Side-chain edits in an antibody Fv modelled against NrdH-redoxin

The target is NrdH-redoxin from Thermoplasmata.

Target sequence: MLRTDEVLSAKPLGEDGFSTGSSKVVIYTSEGCPWCARTKQYLKSKGVSFKEINVSKNPAAIQDMIRVSGQTGTPVTVIKGQAVVGFDTARLDALLG

Starting Fv, numbered sequentially along each chain: VH: QVQLVQSGAEVKKPGSSVKVSCKASGGSISNNEISWVRQAPGQGLEWMGWIFPEEGETNYAQKFQGRVIITADESSNTAYMELNSLKSEDTAVYYCAKYTFTPVKKGGGTEFEEFEIWGQGTMVTVSS VL: DIVLTQTPLSLPVSLGDQASISCRSSQSLLYSNGNTYLHWYLQKPGQSPKLLIYKVSNRQSGVPDRFSGSGSGTDFTLKISRVEAEDLGVYFCSQLDYSLIMTFGAGTKLELK

In silico complex, binder last:
């Protein structure tokens, strides 16, 4: 079970606007999900630390993913308590700073 | 700047195999997927498969399932595509293509641009 | 399976003409997140394809602003406002599905009259 503070709580970016590793970022993934791989690689390219929750390996996390995103597909990236559905670099950039 | 350089042209007999290499420079082969696409003479583009080297995951077009093997060697920064049981219909130019992101510093902020680079192509001729 | 249909297959032009190329998809390319992964490539004679436009309307760095992409759902258009000699070649549209499988249109050959 993913703790609520790990899913819903994201720290603001630091005052320099580039402190991406200081905010909790969670990505929900599944097996055989290439859009998940693209999203993780994008976060890595921005220097963002994240926690991965693979819902194929941890089915209990599906309820938390649905609660935060309103839908059942992966990936779901949670930043500052807000869900980004799918591969969406524009939305990721807006939330990361 | 990522660049992809492929191995040279090959002439093969029916029933044999070919292994085309795709060496990256100016960036890592491991970041994001590498796709293989072929083009028969005078024809369009046909996707063969991809690999995510960091994840170790592959996906192949149904047409090539069982005949194609896509691999990557991070130590040599090189991806490979092997096509087995060659037929005359496999005569084509074989391309590798790499997807990645490039930071663009413009307008006072950091943005990312999607970037895709293709190798020069490798002509494989399955003998007449 | 998604099919991309390009029209015309051959587009003869004079230099300085406006050119317009259509790509129609058998299914909507709109994802639930509002994105559309429809791309345009140019393959010049003897060269590999090069990405021009990604996600419908975004020019890749180094692509002149005479190229523009538009469309939504199933209908997409690439326009060249003033054709130059370096623009001649074959234009492909492509799309990425949920498995990151690339699908290509048959191509449109932009050639001199």
């Amino acid at each position: 079970m993913l703790r609520t503070d790990e899913v819903l709580s994201a720290k603001p970016l630091g005052e320099d606007g580039f402190s991406t590793g200081s905010s909790k970022v969670v990505i929900y993934t599944s097996e055989g999900c290439p859009w998940c791989a693209r999203t993780k690689q994008y976060l890595k390219s921005k220097g963002v630390s994240f926690k991965e929750i693979n819902v194929s390996k941890n089915p209990a996390a599906i309820q938390d993913m649905i609660r935060v995103s309103g839908q059942t597909g992966t990936p779901v990236t949670v930043i500052k308590g807000q869900a980004v559905v799918g591969f969406d670099t524009a939305r990721l950039d807006a939330l990361l700073g | 700047q990522v660049q992809l350089v492929q191995s040279g042209a090959e002439v093969k007999k029916p029933g044999s195999s070919v292994k085309v290499s795709c060496k990256a420079s100016g960036g890592s082969i491991s970041n994001n997927e590498i796709s293989w696409v072929r083009q028969a003479p005078g024809q369009g583009l046909e996707w063969m498969g991809w690999i995510f080297p960091e994840e170790g995951e592959t996906n192949y077009a149904q047409k090539f399932q069982g005949r194609v093997i896509i691999t990557a060697d991070e130590s040599s920064n090189t991806a490979y595509m092997e096509l087995n049981s060659l037929k005359s219909e496999d005569t084509a130019v074989y391309y590798c293509a790499k997807y990645t992101f490039t930071p663009v510093k413009k307008g006072g902020g950091t943005e990312f641009e999607e970037f895709e680079i293709w190798g020069q192509g490798t002509m494989v001729t399955v003998s007449s | 399976d998604i099919v991309l249909t390009q029209t015309p297959l051959s587009l003869p032009v004079s230099l300085g003409d406006q050119a317009s190329i259509s790509c129609r998809s058998s299914q909507s390319l709109l994802y639930s997140n509002g994105n559309t992964y429809l791309h345009w490539y140019l393959q010049k004679p003897g060269q590999s394809p090069k990405l021009l436009i990604y996600k419908v309307s975004n020019r890749q760095s180094g692509v002149p602003d005479r190229f523009s992409g538009s469309g939504s759902g199933t209908d997409f258009t690439l326009k060249i406002s003033r054709v130059e000699a370096e623009d001649l070649g074959v234009y492909f549209c492509s799309q990425l599905d949920y498995s990151l499988i690339m699908t290509f249109g048959a191509g449109t050959k932009l050639e001199l009259k």

Every structure and binding outcome described here is a computational prediction, not a measurement.

The first round combines heavy G109K, heavy F112I and light Y31H, and predicted binding is much stronger than for the starting design. Heavy position 112, in CDR-H3, lies against target Y42 and K46 both before and after. Light H31, in CDR-L1, only grazes target W35, where the tyrosine packed, and heavy position 109 has no steady contact in either form. Elsewhere, heavy E114 settles against target F87, and heavy E57 comes near the like charge of target E31. This round cannot divide the credit among the edits, and all three pass into the template, the best design so far.

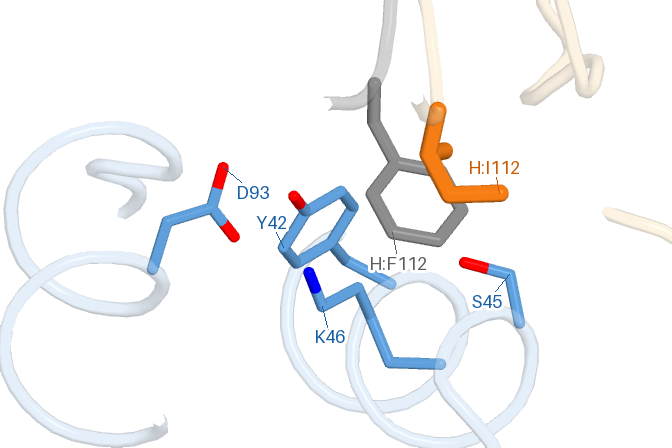
Heavy F112I beside target Y42, S45 and K46, with the old side chain gray, the new one orange and the target's residues blue. Throughout, dashed lines are the polar contacts of just the one model drawn; the text counts only contacts that most of the models share.

Heavy Y99M, in CDR-H3, is predicted to diminish binding sharply. Methionine packs against target R38 as tyrosine did, but light N33 loses its hydrogen bond to the backbone of target V85. The flexible side chain may support the neighbouring loops less well, although the local contacts do not explain so large a loss. The template keeps tyrosine.

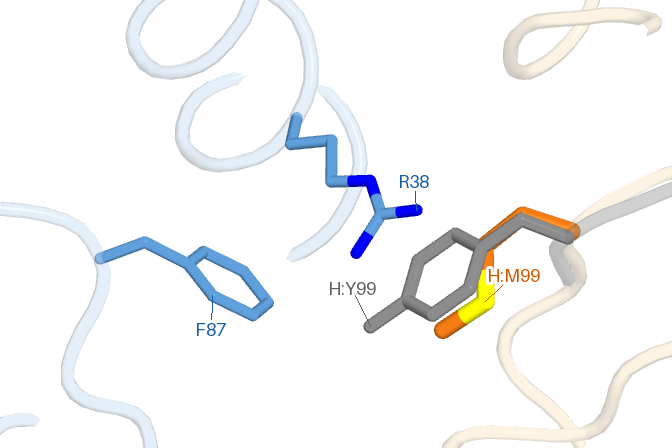
Heavy Y99M with target R38 and F87.

With light Y98K, the design comes out ahead in the prediction. This CDR-L3 residue hydrogen-bonds to target W35 through its backbone, so the bond survives the change of side chain. Light H31 now packs against W35 too, which suggests that the benefit is indirect, from a better fit around the tryptophan. The lysine joins the template.

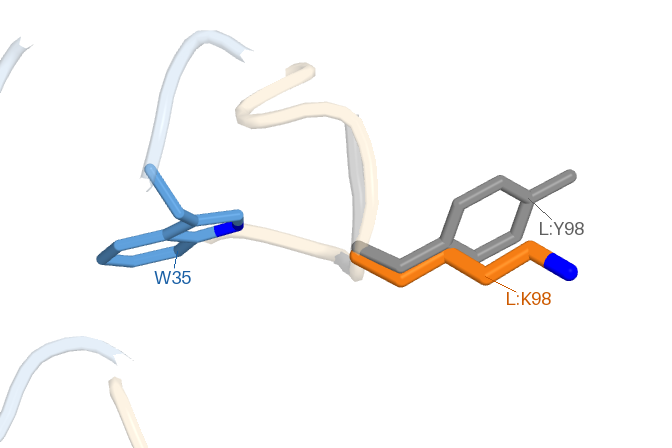
Light Y98K with target W35.

The next round joins heavy F52Y, F101P and E114P, and the result is expected to be a far weaker binder. In the template, heavy F52 covers target P34, A37 and R38, heavy F101 lies across target Q41, Y42, S45 and F87, and heavy E114 also meets F87. The variant cannot be placed reliably on the target, so its contacts are unknown. Two prolines could distort CDR-H3 while removing packing surface, but no single edit can be blamed, and none is kept.

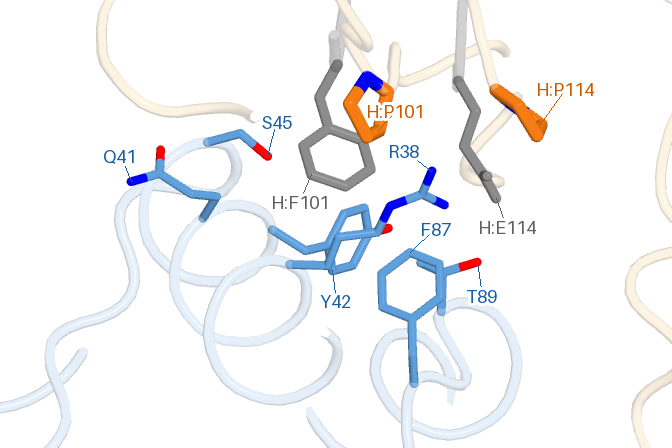
Heavy F101P and E114P, laid onto the earlier design's pose, with target R38, Q41, Y42, S45 and F87.

Heavy N31D leaves predicted binding about the same. Asparagine and aspartate at this CDR-H1 position both only brush target Q41, so the added charge seems to have little to act on. Heavy I112 loses its contact with target K46 at no evident cost. The template is unchanged.

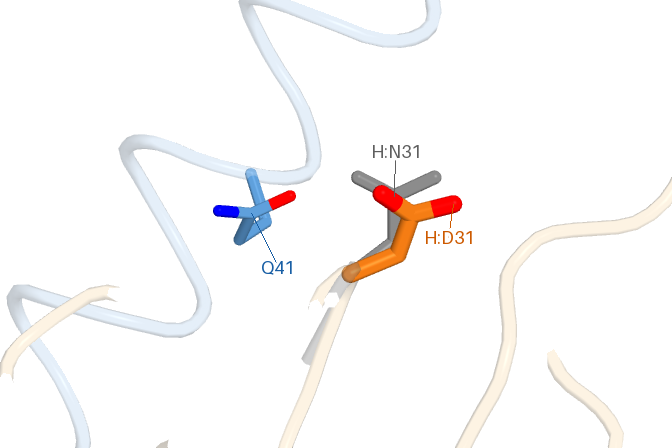
Heavy N31D with target Q41.

Heavy I112F, which restores the starting residue, comes out behind in the prediction. Both side chains pack against target Y42 and K46, so the difference presumably lies in shape, with the compact, branched isoleucine fitting this end of the helix better than a flat ring. This reversal isolates one edit of the first round and suggests that it contributed to that gain. Isoleucine stays.

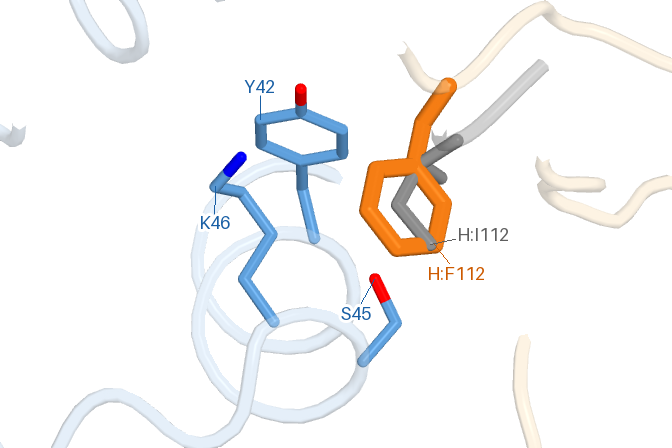
Heavy I112F with target Y42, S45 and K46.

Predicted binding is much weaker with heavy F52S. The CDR-H2 phenylalanine spans target P34, A37 and R38, and with serine there is no dependable model of the complex. A small polar side chain probably cannot cover the nonpolar surface offered by proline, alanine and the arginine's carbon chain. Because the edit is made alone, it marks heavy F52 as a likely anchor, and the template retains it.

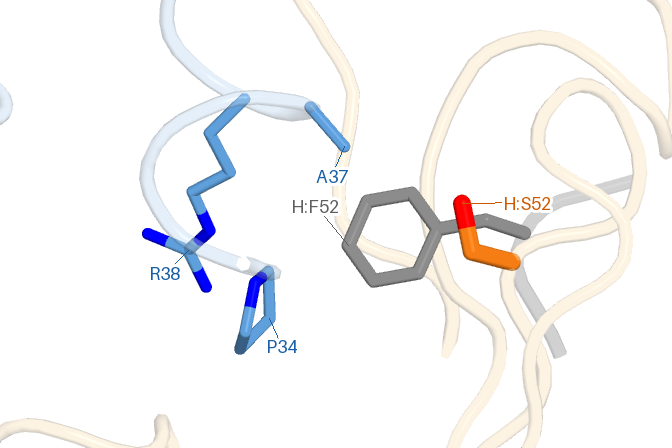
Heavy F52S with target P34, A37 and R38.

Heavy I112W is predicted to diminish binding. Tryptophan keeps the contacts with target Y42 and K46 and reaches S45 as well. Around target Q41, heavy N31 gains a backbone hydrogen bond, while heavy N32 loses its packing and heavy E54 its hydrogen bond. Both aromatic residues now trail isoleucine, plausibly because their bulk disturbs how the heavy chain sits on the helix. The edit is set aside.

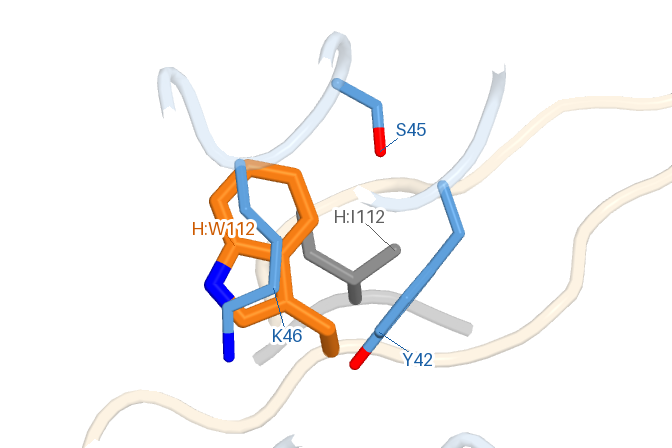
Heavy I112W with target Y42, S45 and K46.

Heavy E57M, in CDR-H2, is predicted to boost binding. The glutamate made only glancing contact with target G32 and C33, whereas methionine packs against both and against P34. A flexible, nonpolar side chain should suit this stretch, where a loop turns into the helix, and it removes the negative charge seen earlier near target E31. Light N35 also gains a hydrogen bond to target D88. Methionine enters the template.

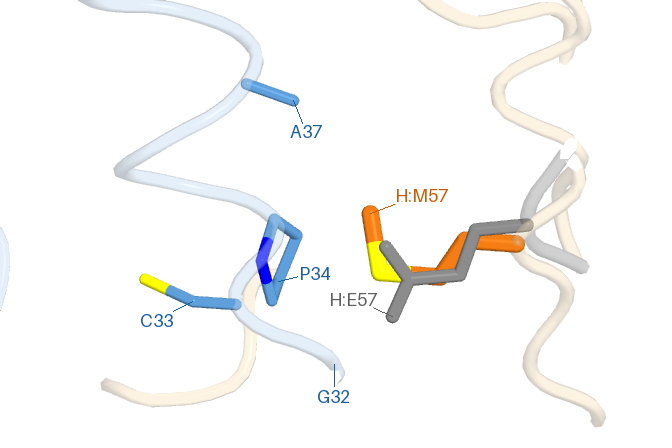
Heavy E57M with target G32, C33, P34 and A37.

Heavy Y99P comes out roughly level in the prediction. Proline still packs against target R38, and the surrounding contacts rearrange. Heavy F101 shifts from target Q41 to R38, heavy E33 and F52 engage Q41 as heavy N32 leaves it, and heavy I112 loses target Y42. An aromatic ring therefore seems dispensable here. The contacts do not show why proline is tolerated when methionine, in an earlier template, was not. Tyrosine remains.

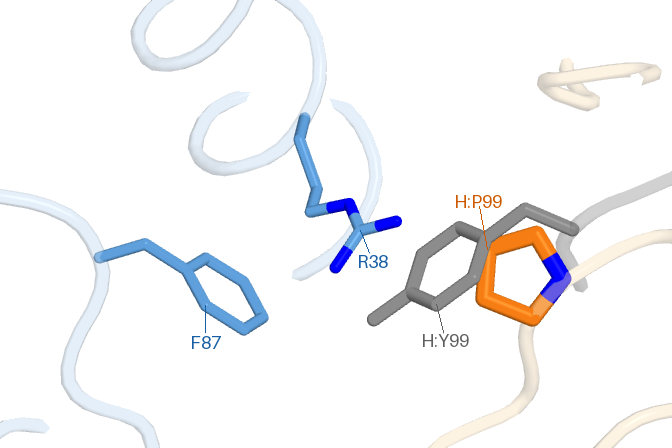
Heavy Y99P with target R38 and F87.

Light N33V, N35H and S99P together fall far behind in the prediction. In the template, light N33 hydrogen-bonds to the backbone of target V85 and F87, and light N35 to the F87 backbone and to D88. Valine, whose side chain cannot form such bonds, instead rests on target G86, and histidine scarcely reaches F87. Light position 99 stays at the fringe of target P34 and W35. The lost CDR-L1 hydrogen bonds are the likeliest cause, though the edits are not separated, and all are dropped.

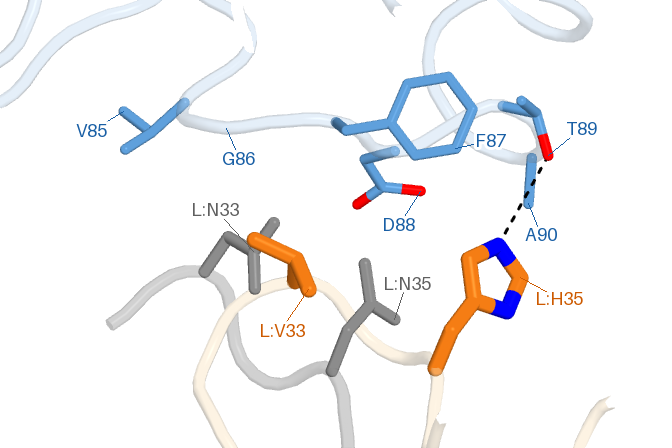
Light N33V and N35H with target V85, G86, F87 and D88.

Light S99R makes no clear difference to predicted binding. Like serine, arginine only skims target P34 and W35, which suggests that this CDR-L3 side chain has little part in the interface. A new hydrogen bond from heavy N31 to target Q41 brings no evident benefit, and the template keeps serine.

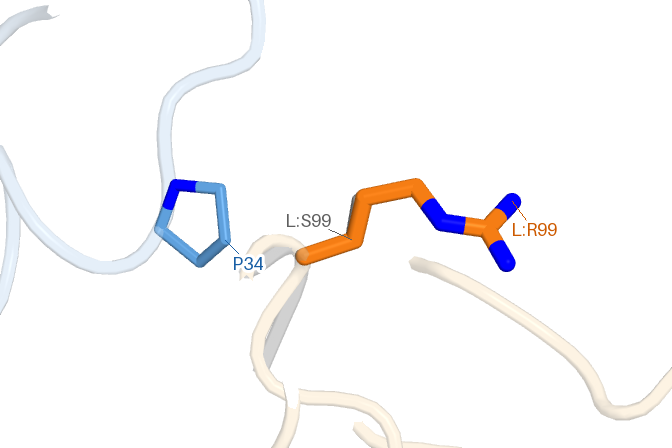
Light S99R with target P34, the old binder laid onto the new pose.

With heavy E33D, predicted binding is essentially unchanged. The shorter acid in CDR-H1 preserves the salt bridge to target R38, perhaps because the long arginine can adjust to meet it. Either length appears to serve, and glutamate is retained.

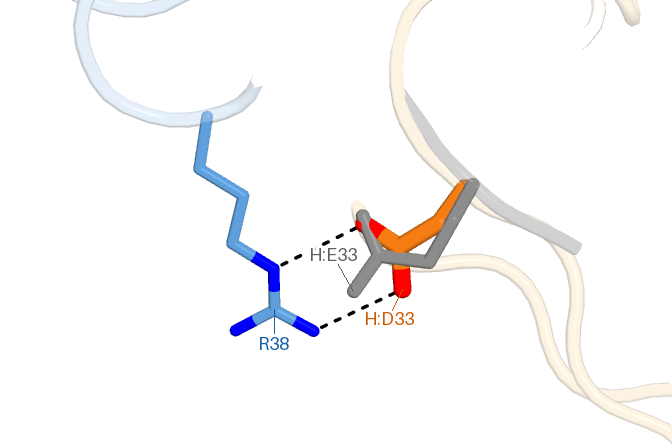
Heavy E33D with target R38.

Heavy N31D, now made on the template carrying heavy M57, again comes out about even in the prediction. This time the asparagine packs against target Q41 and the aspartate hydrogen-bonds to it. Such a bond at the edge of an interface may simply replace one to water. The edit is not adopted.

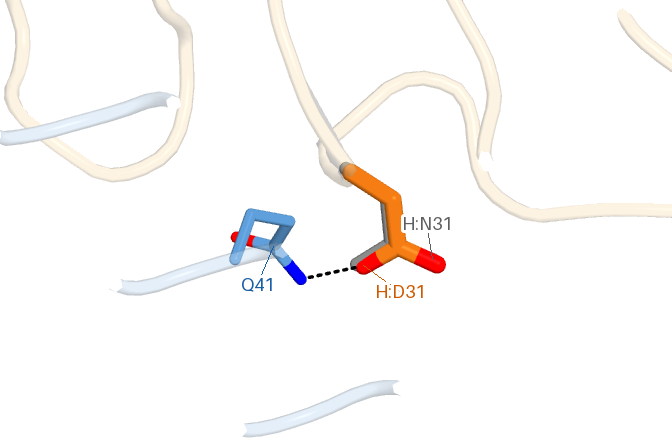
Heavy N31D with target Q41.

A design with heavy E114V, light L96V and light K98L is expected to be a much weaker binder. Heavy V114 no longer holds the contact that glutamate made with target F87. Light V96 still packs against target W35, and light L98 keeps the backbone hydrogen bond to it. Nearby, however, light H31 comes off W35, and light N33 and N35 lose their bonds to the F87 backbone. New contacts from heavy N31 to target Q41 and heavy E33 to target R38 do not compensate. A loosened CDR-L1 may explain the loss, but it cannot be traced to one edit, and the template stands.

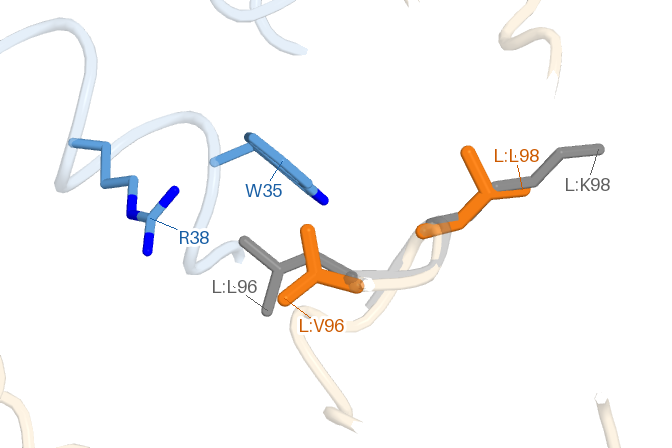
Light K98L and L96V with target W35 and R38.

Heavy T102K neither boosts nor diminishes predicted binding appreciably. This CDR-H3 position has no steady target contact as threonine or lysine, so the new charge seems to find no partner. Heavy E33 adds packing against target R38 without evident effect, and the edit is not kept.

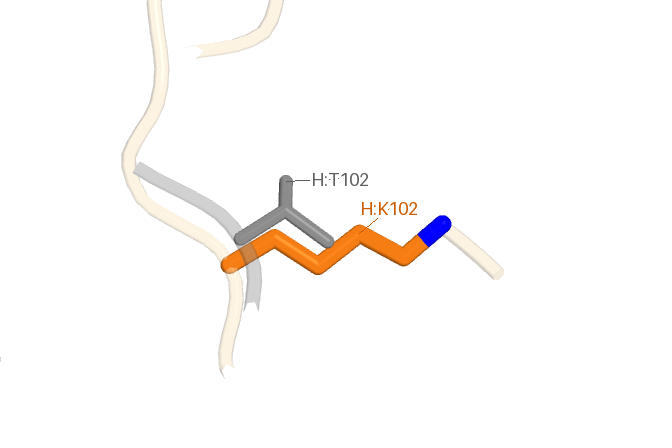
Heavy T102K, with no target residue close enough to be drawn.

The best design overall carries heavy E57M, G109K and F112I with light Y31H and Y98K. Its interface is modelled with confidence, and its predicted binding is far stronger than that of the starting Fv.

Final sequence: VH: QVQLVQSGAEVKKPGSSVKVSCKASGGSISNNEISWVRQAPGQGLEWMGWIFPEEGMTNYAQKFQGRVIITADESSNTAYMELNSLKSEDTAVYYCAKYTFTPVKKGGKTEIEEFEIWGQGTMVTVSS VL: DIVLTQTPLSLPVSLGDQASISCRSSQSLLHSNGNTYLHWYLQKPGQSPKLLIYKVSNRQSGVPDRFSGSGSGTDFTLKISRVEAEDLGVYFCSQLDKSLIMTFGAGTKLELK

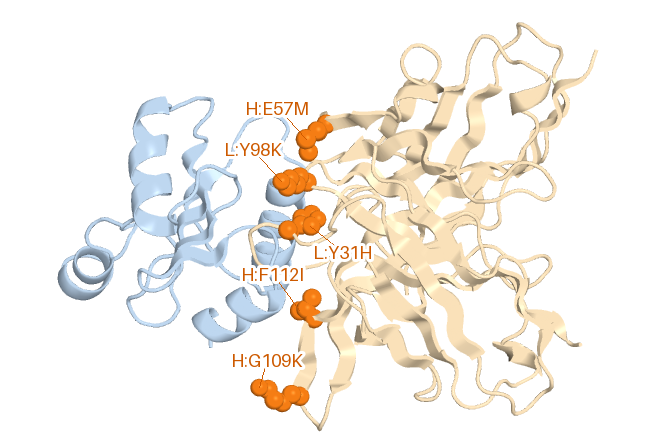
The whole final complex, with the target pale blue, the binder pale orange and the side chains that differ from the start as orange spheres.

Against this target, the predictions favor nonpolar packing, matched in size, along the helix from P34 to K46. That means phenylalanine at heavy 52 over target P34, A37 and R38, methionine at heavy 57 beside target G32 to P34, and isoleucine at heavy 112 against target Y42 and K46. An acid of either length at heavy 33 pairs with target R38. Heavy F101 and E114 meet target F87 and are prudent to keep, though neither is edited alone.

On the light chain, the predictions favor asparagines at 33 and 35 for hydrogen bonds to the target's V85 to D88 segment, since bonds to that backbone are lost in several of the weakest predicted designs. They also favor close packing around target W35, which light H31, Y37, L96 and L100 provide, with lysine preferred to tyrosine at light 98. The edits tried at heavy 31, heavy 102 and light 99 offer no predicted gain. The choices to avoid, by these predictions, are serine at heavy 52, methionine at heavy 99, a bulky aromatic at heavy 112, glutamate at heavy 57, and combinations that pull CDR-L1 off the target's backbone.